The glycine cleavage system H protein, here from Nitratidesulfovibrio vulgaris, carries a lipoyl arm that shuttles intermediates between the enzymes of glycine breakdown. The site considered here sets a mixed chemical problem. Greasy side chains lie beside several acidic ones, and stretches of backbone offer hydrogen-bonding groups that a binder must either satisfy or bury at a cost. A small helical binder therefore has to supply nonpolar surface, positive charge and polar groups, each in the right place. All structures and outcomes described below were computed; none was measured in the laboratory.

Target sequence: MSIPADLLYTDTHEWVRIEGDEAVIGITQFAQEQLGDLTFVDLPAVGDTLATGQEMGSVESVKAASELYSPLAGTVSAVNDALSGAPELVNQSPYTDGWMVRVKLSATPEGLLSAADYEAVVAREAH

Starting binder sequence: SREKILENLEVVMEIVKEKMETASEKNYKKLKAVLKMGRKIYKNREKYSDEELAEKLNEVRKDLMEVMQSIRKEKQEERARNQ

The starting binder, the first parent, met the target through helices 1 and 3. In the model, the target's F40 sat at the centre, touched by the binder's I15, R61, L64, M65 and M68. To one side, the binder's N58, R61 and K62 met the target's S84 and its neighbours. To the other, the binder's Q69 and R72 reached the strand and loop residues around the target's D42, L43 and E55. On helix 1, V11 lay against the target's T39, while E18 sat near the target's E60, an unfavourable pairing of like charges.

### Variant K75R

This swap was near the end of helix 3, where the parent's K75 came only marginally close to the target's E55. Predicted binding was essentially unchanged, and the parent was kept. The modelled R75 did form a salt bridge with E55. Lysine and arginine are both positively charged, so the swap probably added little that the site did not already have.

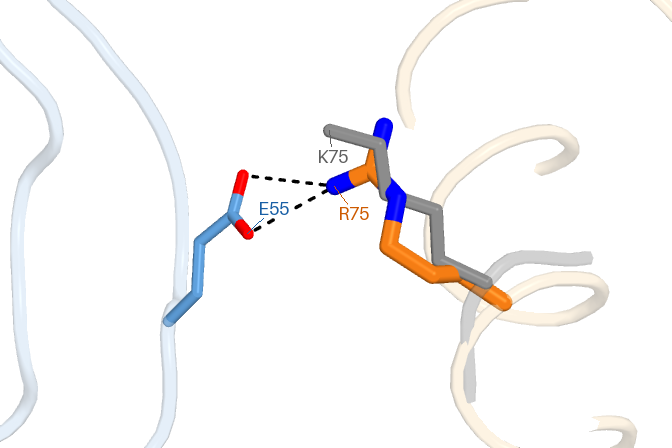
Close-up of K75R with the target's E55; the old side chain is gray, the new one orange and the target's residue blue. Throughout, dashed lines are the polar contacts of just the one model drawn; a bond that most other predictions lack is treated as absent in the text.

### Variant R61Q

R61, in the middle of helix 3, hydrogen-bonded to the backbone of the target's T39 and S84, and its side chain lay along F40 and P87. Glutamine is also polar, but shorter and uncharged. The variant ranked far worse, and the parent stayed in place. The model no longer gave a trustworthy placement of the binder, so no new contacts can be read. The likely reason is that glutamine lacks the reach and charge of arginine.

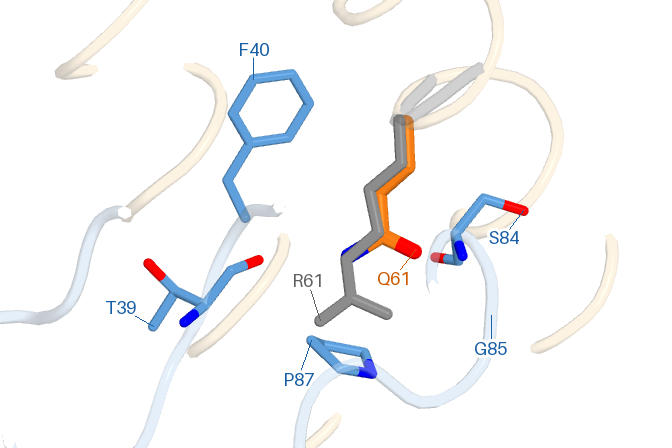
Close-up of R61Q, laid onto the earlier design's pose, with the target's T39, F40, S84, G85 and P87.

### Variant R61T

The same arginine, with the same contacts to the target's T39, F40, S84 and P87, was next exchanged for threonine, a much smaller side chain that keeps a hydroxyl group. By the score the variant was far inferior to the parent, which was retained. Again the prediction did not settle on a reliable complex. Threonine is probably too short to replace contacts spread over four target residues.

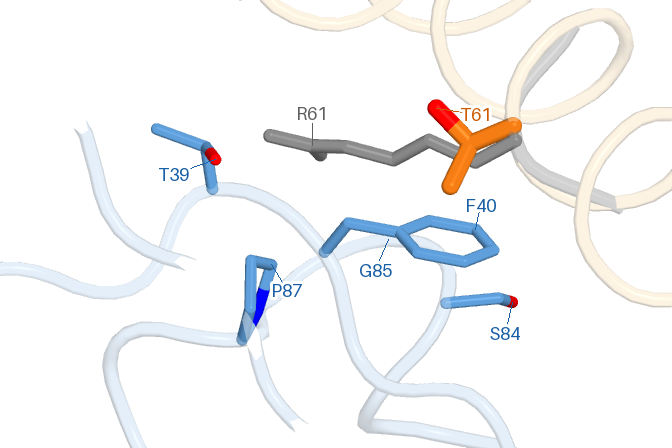
Close-up of R61T, laid onto the earlier design's pose, with the target's T39, F40, S84, G85 and P87.

### Variant K62S

K62 is the neighbour of R61 on helix 3, and in the parent it rested against the target's S84. Serine is small and neutral. Predicted binding was weaker, though not drastically so, and the parent was not replaced. S62 made no lasting contact with the target, and the binder's N58 also lost its hydrogen bonds to S84 and to the backbone of G85. The short serine probably could not cover S84 as lysine had.

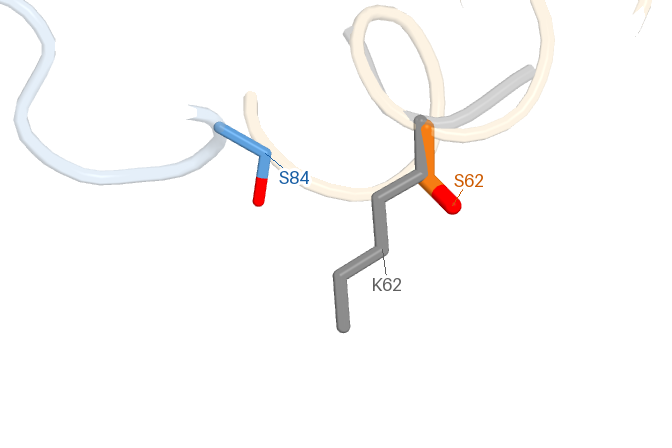
Close-up of K62S with the target's S84.

### Variant E66K

E66 is on helix 3 but had no steady contact with the target. The swap turned a negative side chain into a positive one. The variant ranked better than the parent and took its place, so K66 was carried forward. K66 made no steady contact either, so the contacts do not explain the gain. One possibility is a longer-range charge effect, since the target's D42, E55 and E60 make this site acidic.

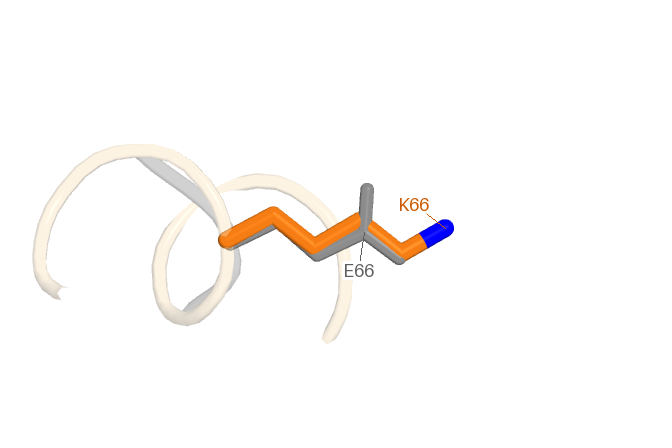
Close-up of E66K, with no target residue close enough to be drawn.

### Variant K62F/R72L

Two helix 3 positions changed together. K62 lay against the target's S84. R72 formed a salt bridge with the target's D42, hydrogen-bonded to the backbone of L43 and M56, and rested on E55, M56 and G57. Both swaps replaced a positive side chain with a nonpolar one. The result was far worse by the score, and the parent held its position. No dependable pose remained. Losing two positive charges beside an acidic surface is a plausible cause, but this pair cannot show which swap mattered more.

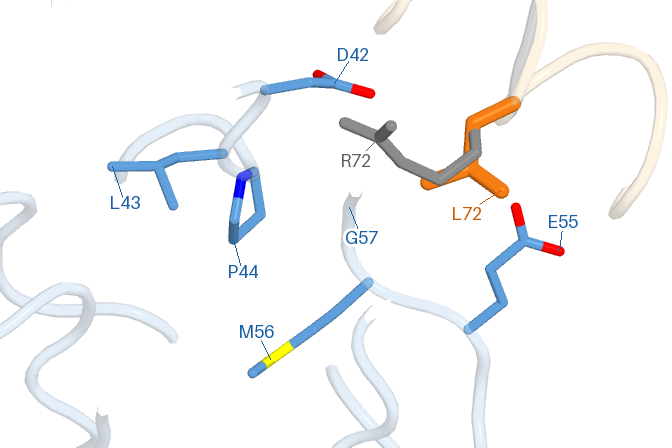
Close-up of R72L, laid onto the earlier design's pose, with the target's D42, L43, P44, E55, M56 and G57.

### Variant N58Q/M68W

N58, on helix 3, hydrogen-bonded to the target's S84 and to the backbone of G85, and also lay against G85. M68, further along the same helix, touched the target's F40 and D42. The swaps lengthened the first side chain and put a bulky aromatic ring at the second. Predicted binding was much weaker, and the parent remained. Q58 kept a hydrogen bond to S84 and W68 still met F40 and D42, while the close approach of the binder's E18 to the target's E60 disappeared. These contacts do not account for so large a loss, and the pair does not separate the two swaps.

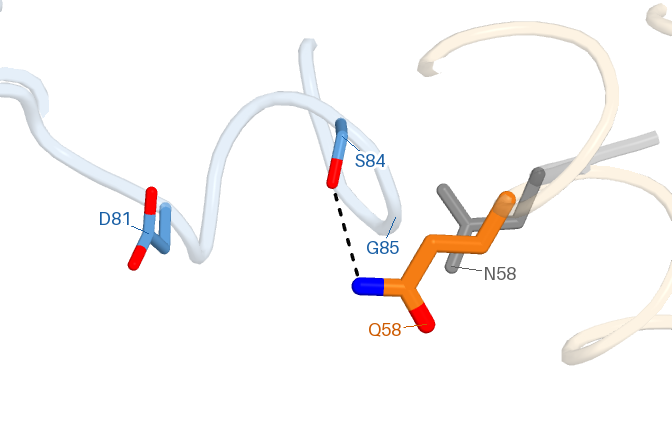
Close-up of N58Q with the target's D81, S84 and G85.

### Variant R72L

Here R72 was changed by itself, starting from the same salt bridge to the target's D42 and the same contacts with L43, E55, M56 and G57. Leucine is nonpolar and cannot pair with an acid. The variant was far inferior by the score, and the parent was kept. The prediction gave no reliable binding arrangement. This swap alone was therefore enough for a large loss, most likely because D42 was left without its positive partner.

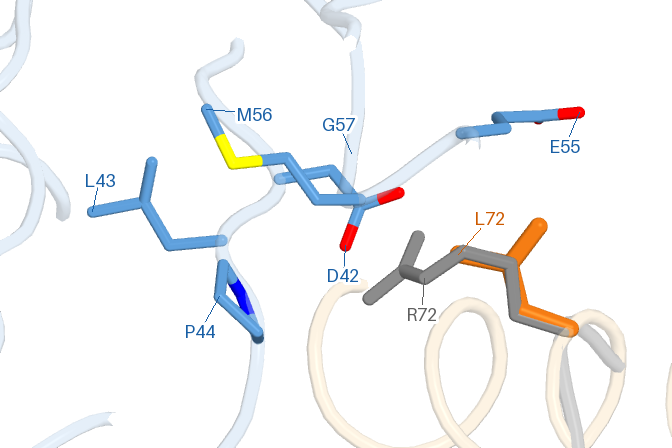
Close-up of R72L, laid onto the earlier design's pose, with the target's D42, L43, P44, E55, M56 and G57.

### Variant Q69M

Q69, on helix 3, hydrogen-bonded to the backbone of the target's L43 and touched A45. Methionine is similar in length but nonpolar. The variant ranked far below the parent, which carried on unchanged. M69 still lay against A45, but the hydrogen bond to L43 was gone. That lost polar contact is the likeliest reason, since contact with A45 survived.

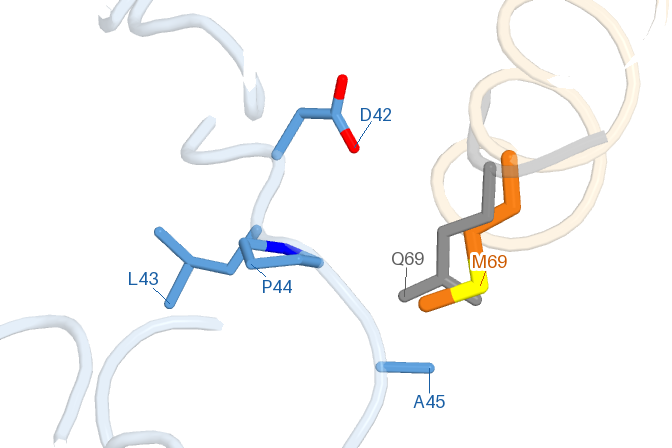
Close-up of Q69M with the target's D42, L43, P44 and A45.

### Variant N58L

N58 returned, this time alone, with its hydrogen bonds to the target's S84 and to the backbone of G85. Leucine cannot form either through its side chain. Predicted binding held about level with the parent, which was not replaced. L58 rested against S84 instead. New nonpolar contact may have offset the lost hydrogen bonds, which suggests that asparagine is not essential here.

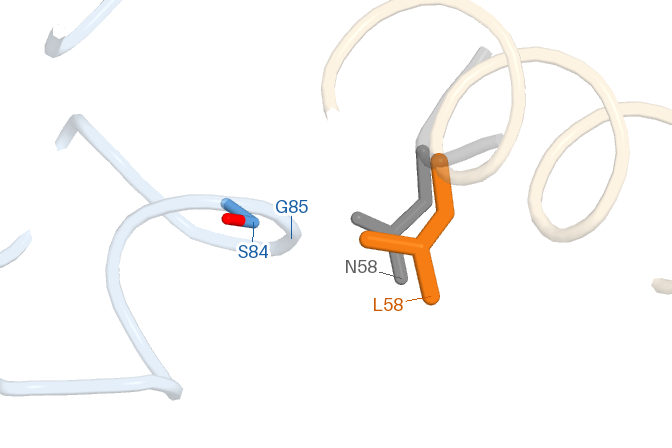
Close-up of N58L with the target's S84 and G85.

### Variant L64K

L64 sits on helix 3 against the aromatic ring of the target's F40. The swap put a charged lysine in this greasy spot. The outcome was a far worse rank, and the parent was retained. The model lost any convincing placement. Lysine's charge is probably costly to bury against F40.

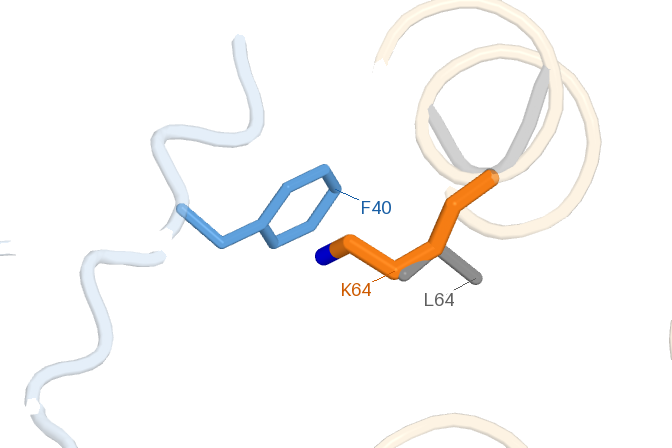
Close-up of L64K, laid onto the earlier design's pose, with the target's F40.

### Variant K62R

K62, which covered the target's S84, was exchanged for arginine, which is larger but carries the same charge. The variant ranked worse, a plain rather than a large loss, and the parent stayed. R62 scarcely met S84, and the binder's N58 again lost its hydrogen bonds to S84 and the backbone of G85. Positive charge alone thus appears insufficient at this position; arginine's different size and shape may not suit the contact.

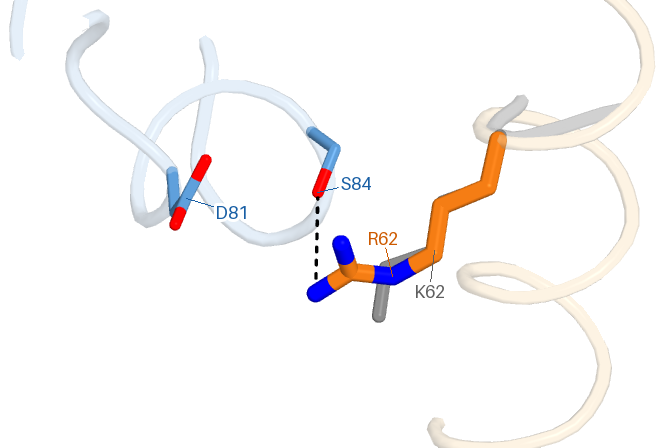
Close-up of K62R with the target's D81 and S84.

### Variant L64A

L64 was next cut back to alanine, which is still nonpolar but much smaller, at the same place against the target's F40. Predicted binding was far weaker, and the parent was not displaced. A64 still touched F40, but contacts shifted elsewhere: the binder's N8 met T39 in place of V11, N58 no longer rested on G85, and E18 moved away from E60. Alanine probably offers too little nonpolar surface to F40.

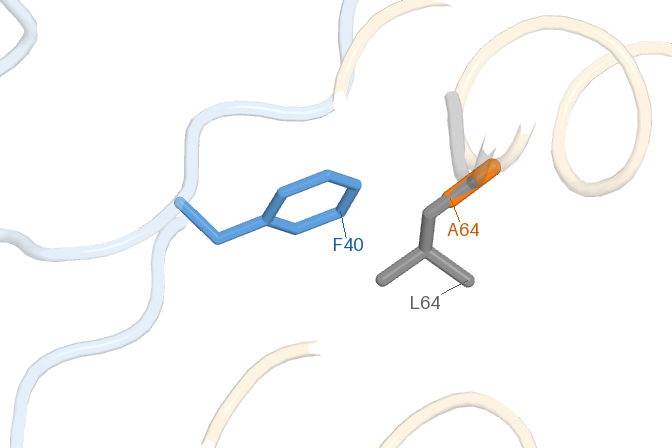
Close-up of L64A with the target's F40.

### Variant V12Y

V12, on helix 1, came only marginally near the target's T39. Tyrosine is far bulkier and adds an aromatic ring and a hydroxyl group. By the score this variant was much inferior, and the parent was kept. No trustworthy pose was found. The added bulk may not fit where helix 1 meets the target, though the lack of a pose leaves this uncertain.

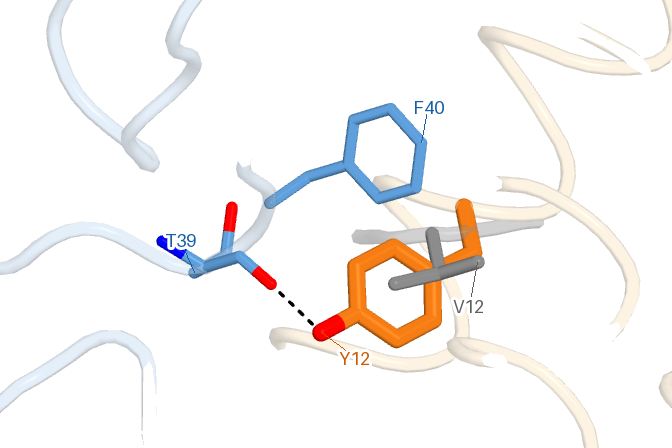
Close-up of V12Y with the target's T39 and F40.

### Variant R61N

R61, still bound to the backbone of the target's T39 and S84 and resting on F40 and P87, was replaced by asparagine, which is short, polar and neutral. The variant ranked far worse and did not supplant the parent. Once more the predicted complex was unreliable. As with glutamine and threonine, a polar group without arginine's length and charge appears not to be enough.

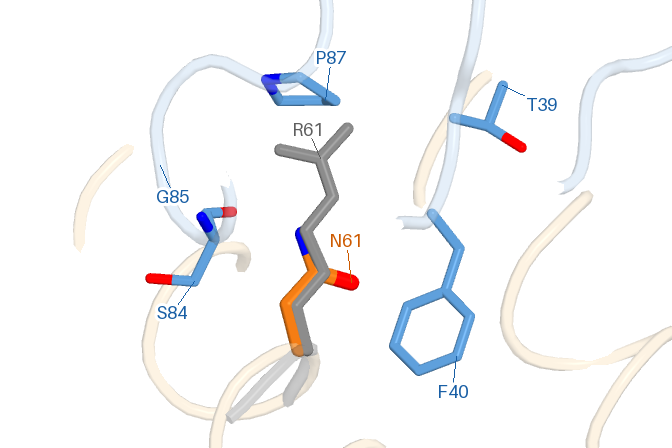
Close-up of R61N, laid onto the earlier design's pose, with the target's T39, F40, S84, G85 and P87.

### Variant R61E

This swap reversed the charge at R61, whose contacts were again with the target's T39, F40, S84 and P87. The loss in predicted binding was large, and the parent remained. No confident arrangement emerged. Glutamate cannot replace arginine's positive charge, and a negative group is likely to be unwelcome on a surface already rich in acids.

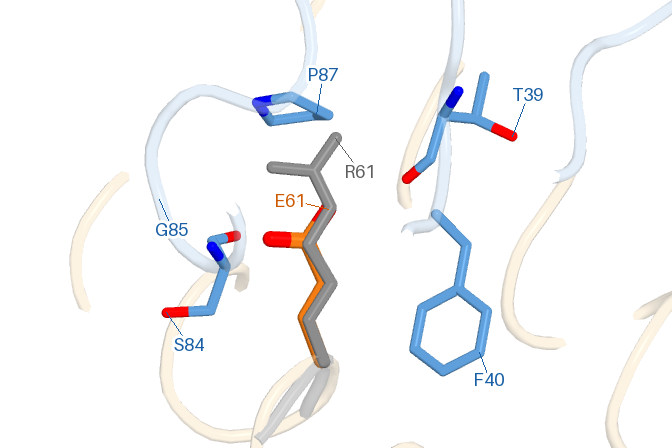
Close-up of R61E, laid onto the earlier design's pose, with the target's T39, F40, S84, G85 and P87.

### Variant E7F/K75R

One swap fell on each contacting helix. E7, on helix 1, lay at the fringe of the target's V62, and K75, on helix 3, at the fringe of E55. The variant was superior to the parent by the score and replaced it, carrying both swaps forward. F7 now rested against V62, and R75 formed a salt bridge with E55. K75R had changed little when made alone in the starting design, so the nonpolar match between F7 and V62 may account for much of the gain. E7F was not tried alone, however, so the credit remains shared.

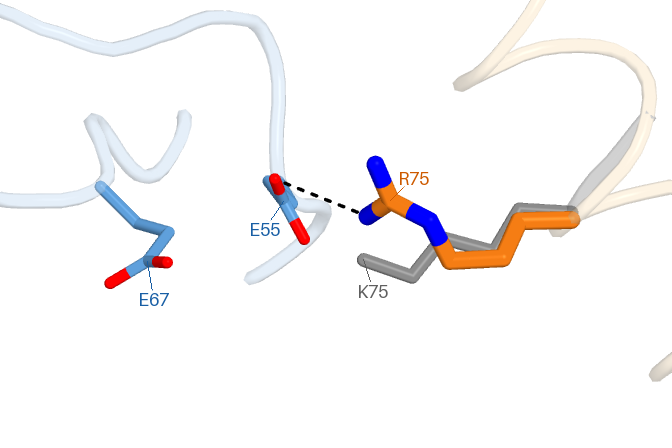
Close-up of K75R with the target's E55 and E67.

### Variant Q69I

In the new parent, Q69 hydrogen-bonded to the backbone of the target's L43 and P44 and lay against P44 and A45. Isoleucine is nonpolar and branched. The variant ranked far worse, leaving the parent in place. I69 touched only A45, and a new salt bridge between the binder's K73 and the target's D48 did not rescue the score. As with methionine, the missing hydrogen bonds to the target's backbone are the probable cause.

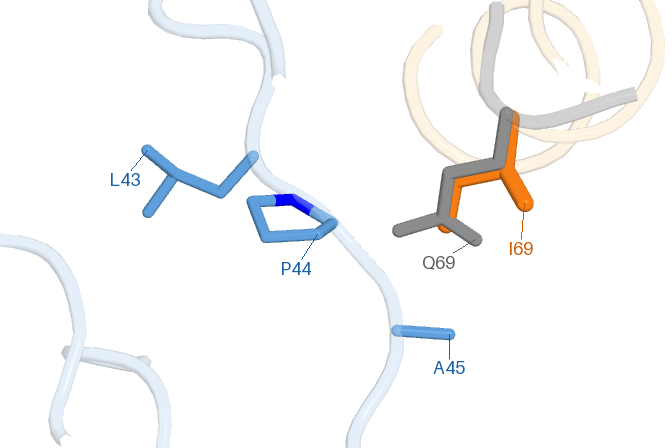
Close-up of Q69I with the target's L43, P44 and A45.

### Variant V11H

V11, on helix 1, lay against the target's T39 and, being nonpolar, could offer its side chain for no hydrogen bond. Histidine brings a polar aromatic ring. Predicted binding was stronger, and the variant became the new parent. H11 hydrogen-bonded to T39 and to the backbone of S61, while also touching T39, S61 and V62. Its mix of polar and aromatic character probably suits this edge of the site better than valine does.

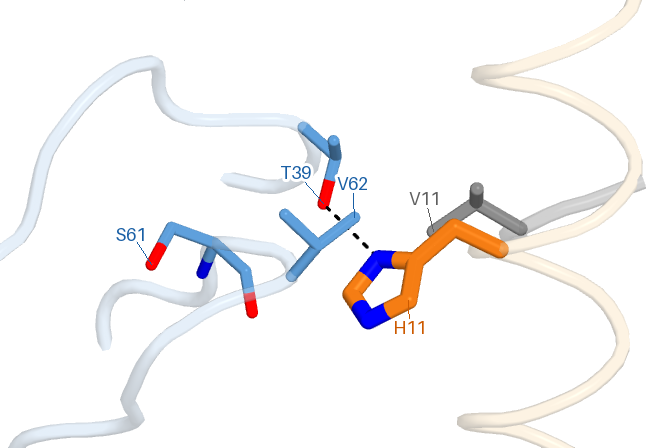
Close-up of V11H with the target's T39, S61 and V62.

### The final design

The best design overall combined E7F, V11H, E66K and K75R, and it ranked far better than the starting binder. Its interface was predicted with confidence.

Final binder sequence: SREKILFNLEHVMEIVKEKMETASEKNYKKLKAVLKMGRKIYKNREKYSDEELAEKLNEVRKDLMKVMQSIRKERQEERARNQ

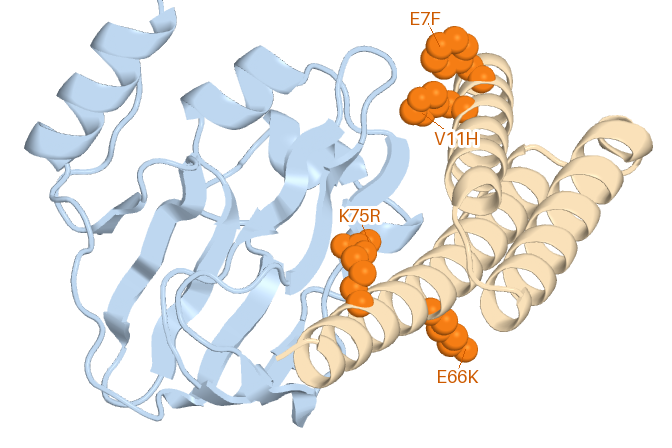
The whole final complex, with the target in pale blue, the binder in pale orange and the side chains that differ from the start shown as orange spheres.

### What this target wants from a binder

The predictions favor a helix 3 built around a few demanding positions. Position 61 calls for arginine, which reaches the backbone of the target's T39 and S84 while covering F40 and P87; glutamine, threonine, asparagine and glutamate all failed to hold a reliable pose. Position 72 also favors arginine, to pair with the target's D42, and leucine there was costly. Position 69 favors glutamine, whose side chain hydrogen-bonds to the backbone of L43; neither methionine nor isoleucine could stand in for it. Position 64 needs a sizeable nonpolar side chain against F40, as both lysine and alanine led to large losses.

Other positions are less strict or less certain. Lysine was preferred over serine and arginine at position 62, by a smaller margin. Position 58 tolerated leucine in place of asparagine. Lysine at position 66 helped without a contact to explain it. Arginine at position 75 paired with the target's E55 but brought no clear benefit alone.

On helix 1, histidine at position 11 is favored for its contacts with T39, S61 and V62. Phenylalanine at position 7 looks promising against V62, though it was tried only alongside K75R. Tyrosine at position 12 is best avoided. In general, the predictions advise against burying charge against F40, removing arginine beside D42, or trading the polar side chain that meets L43's backbone for a greasy one.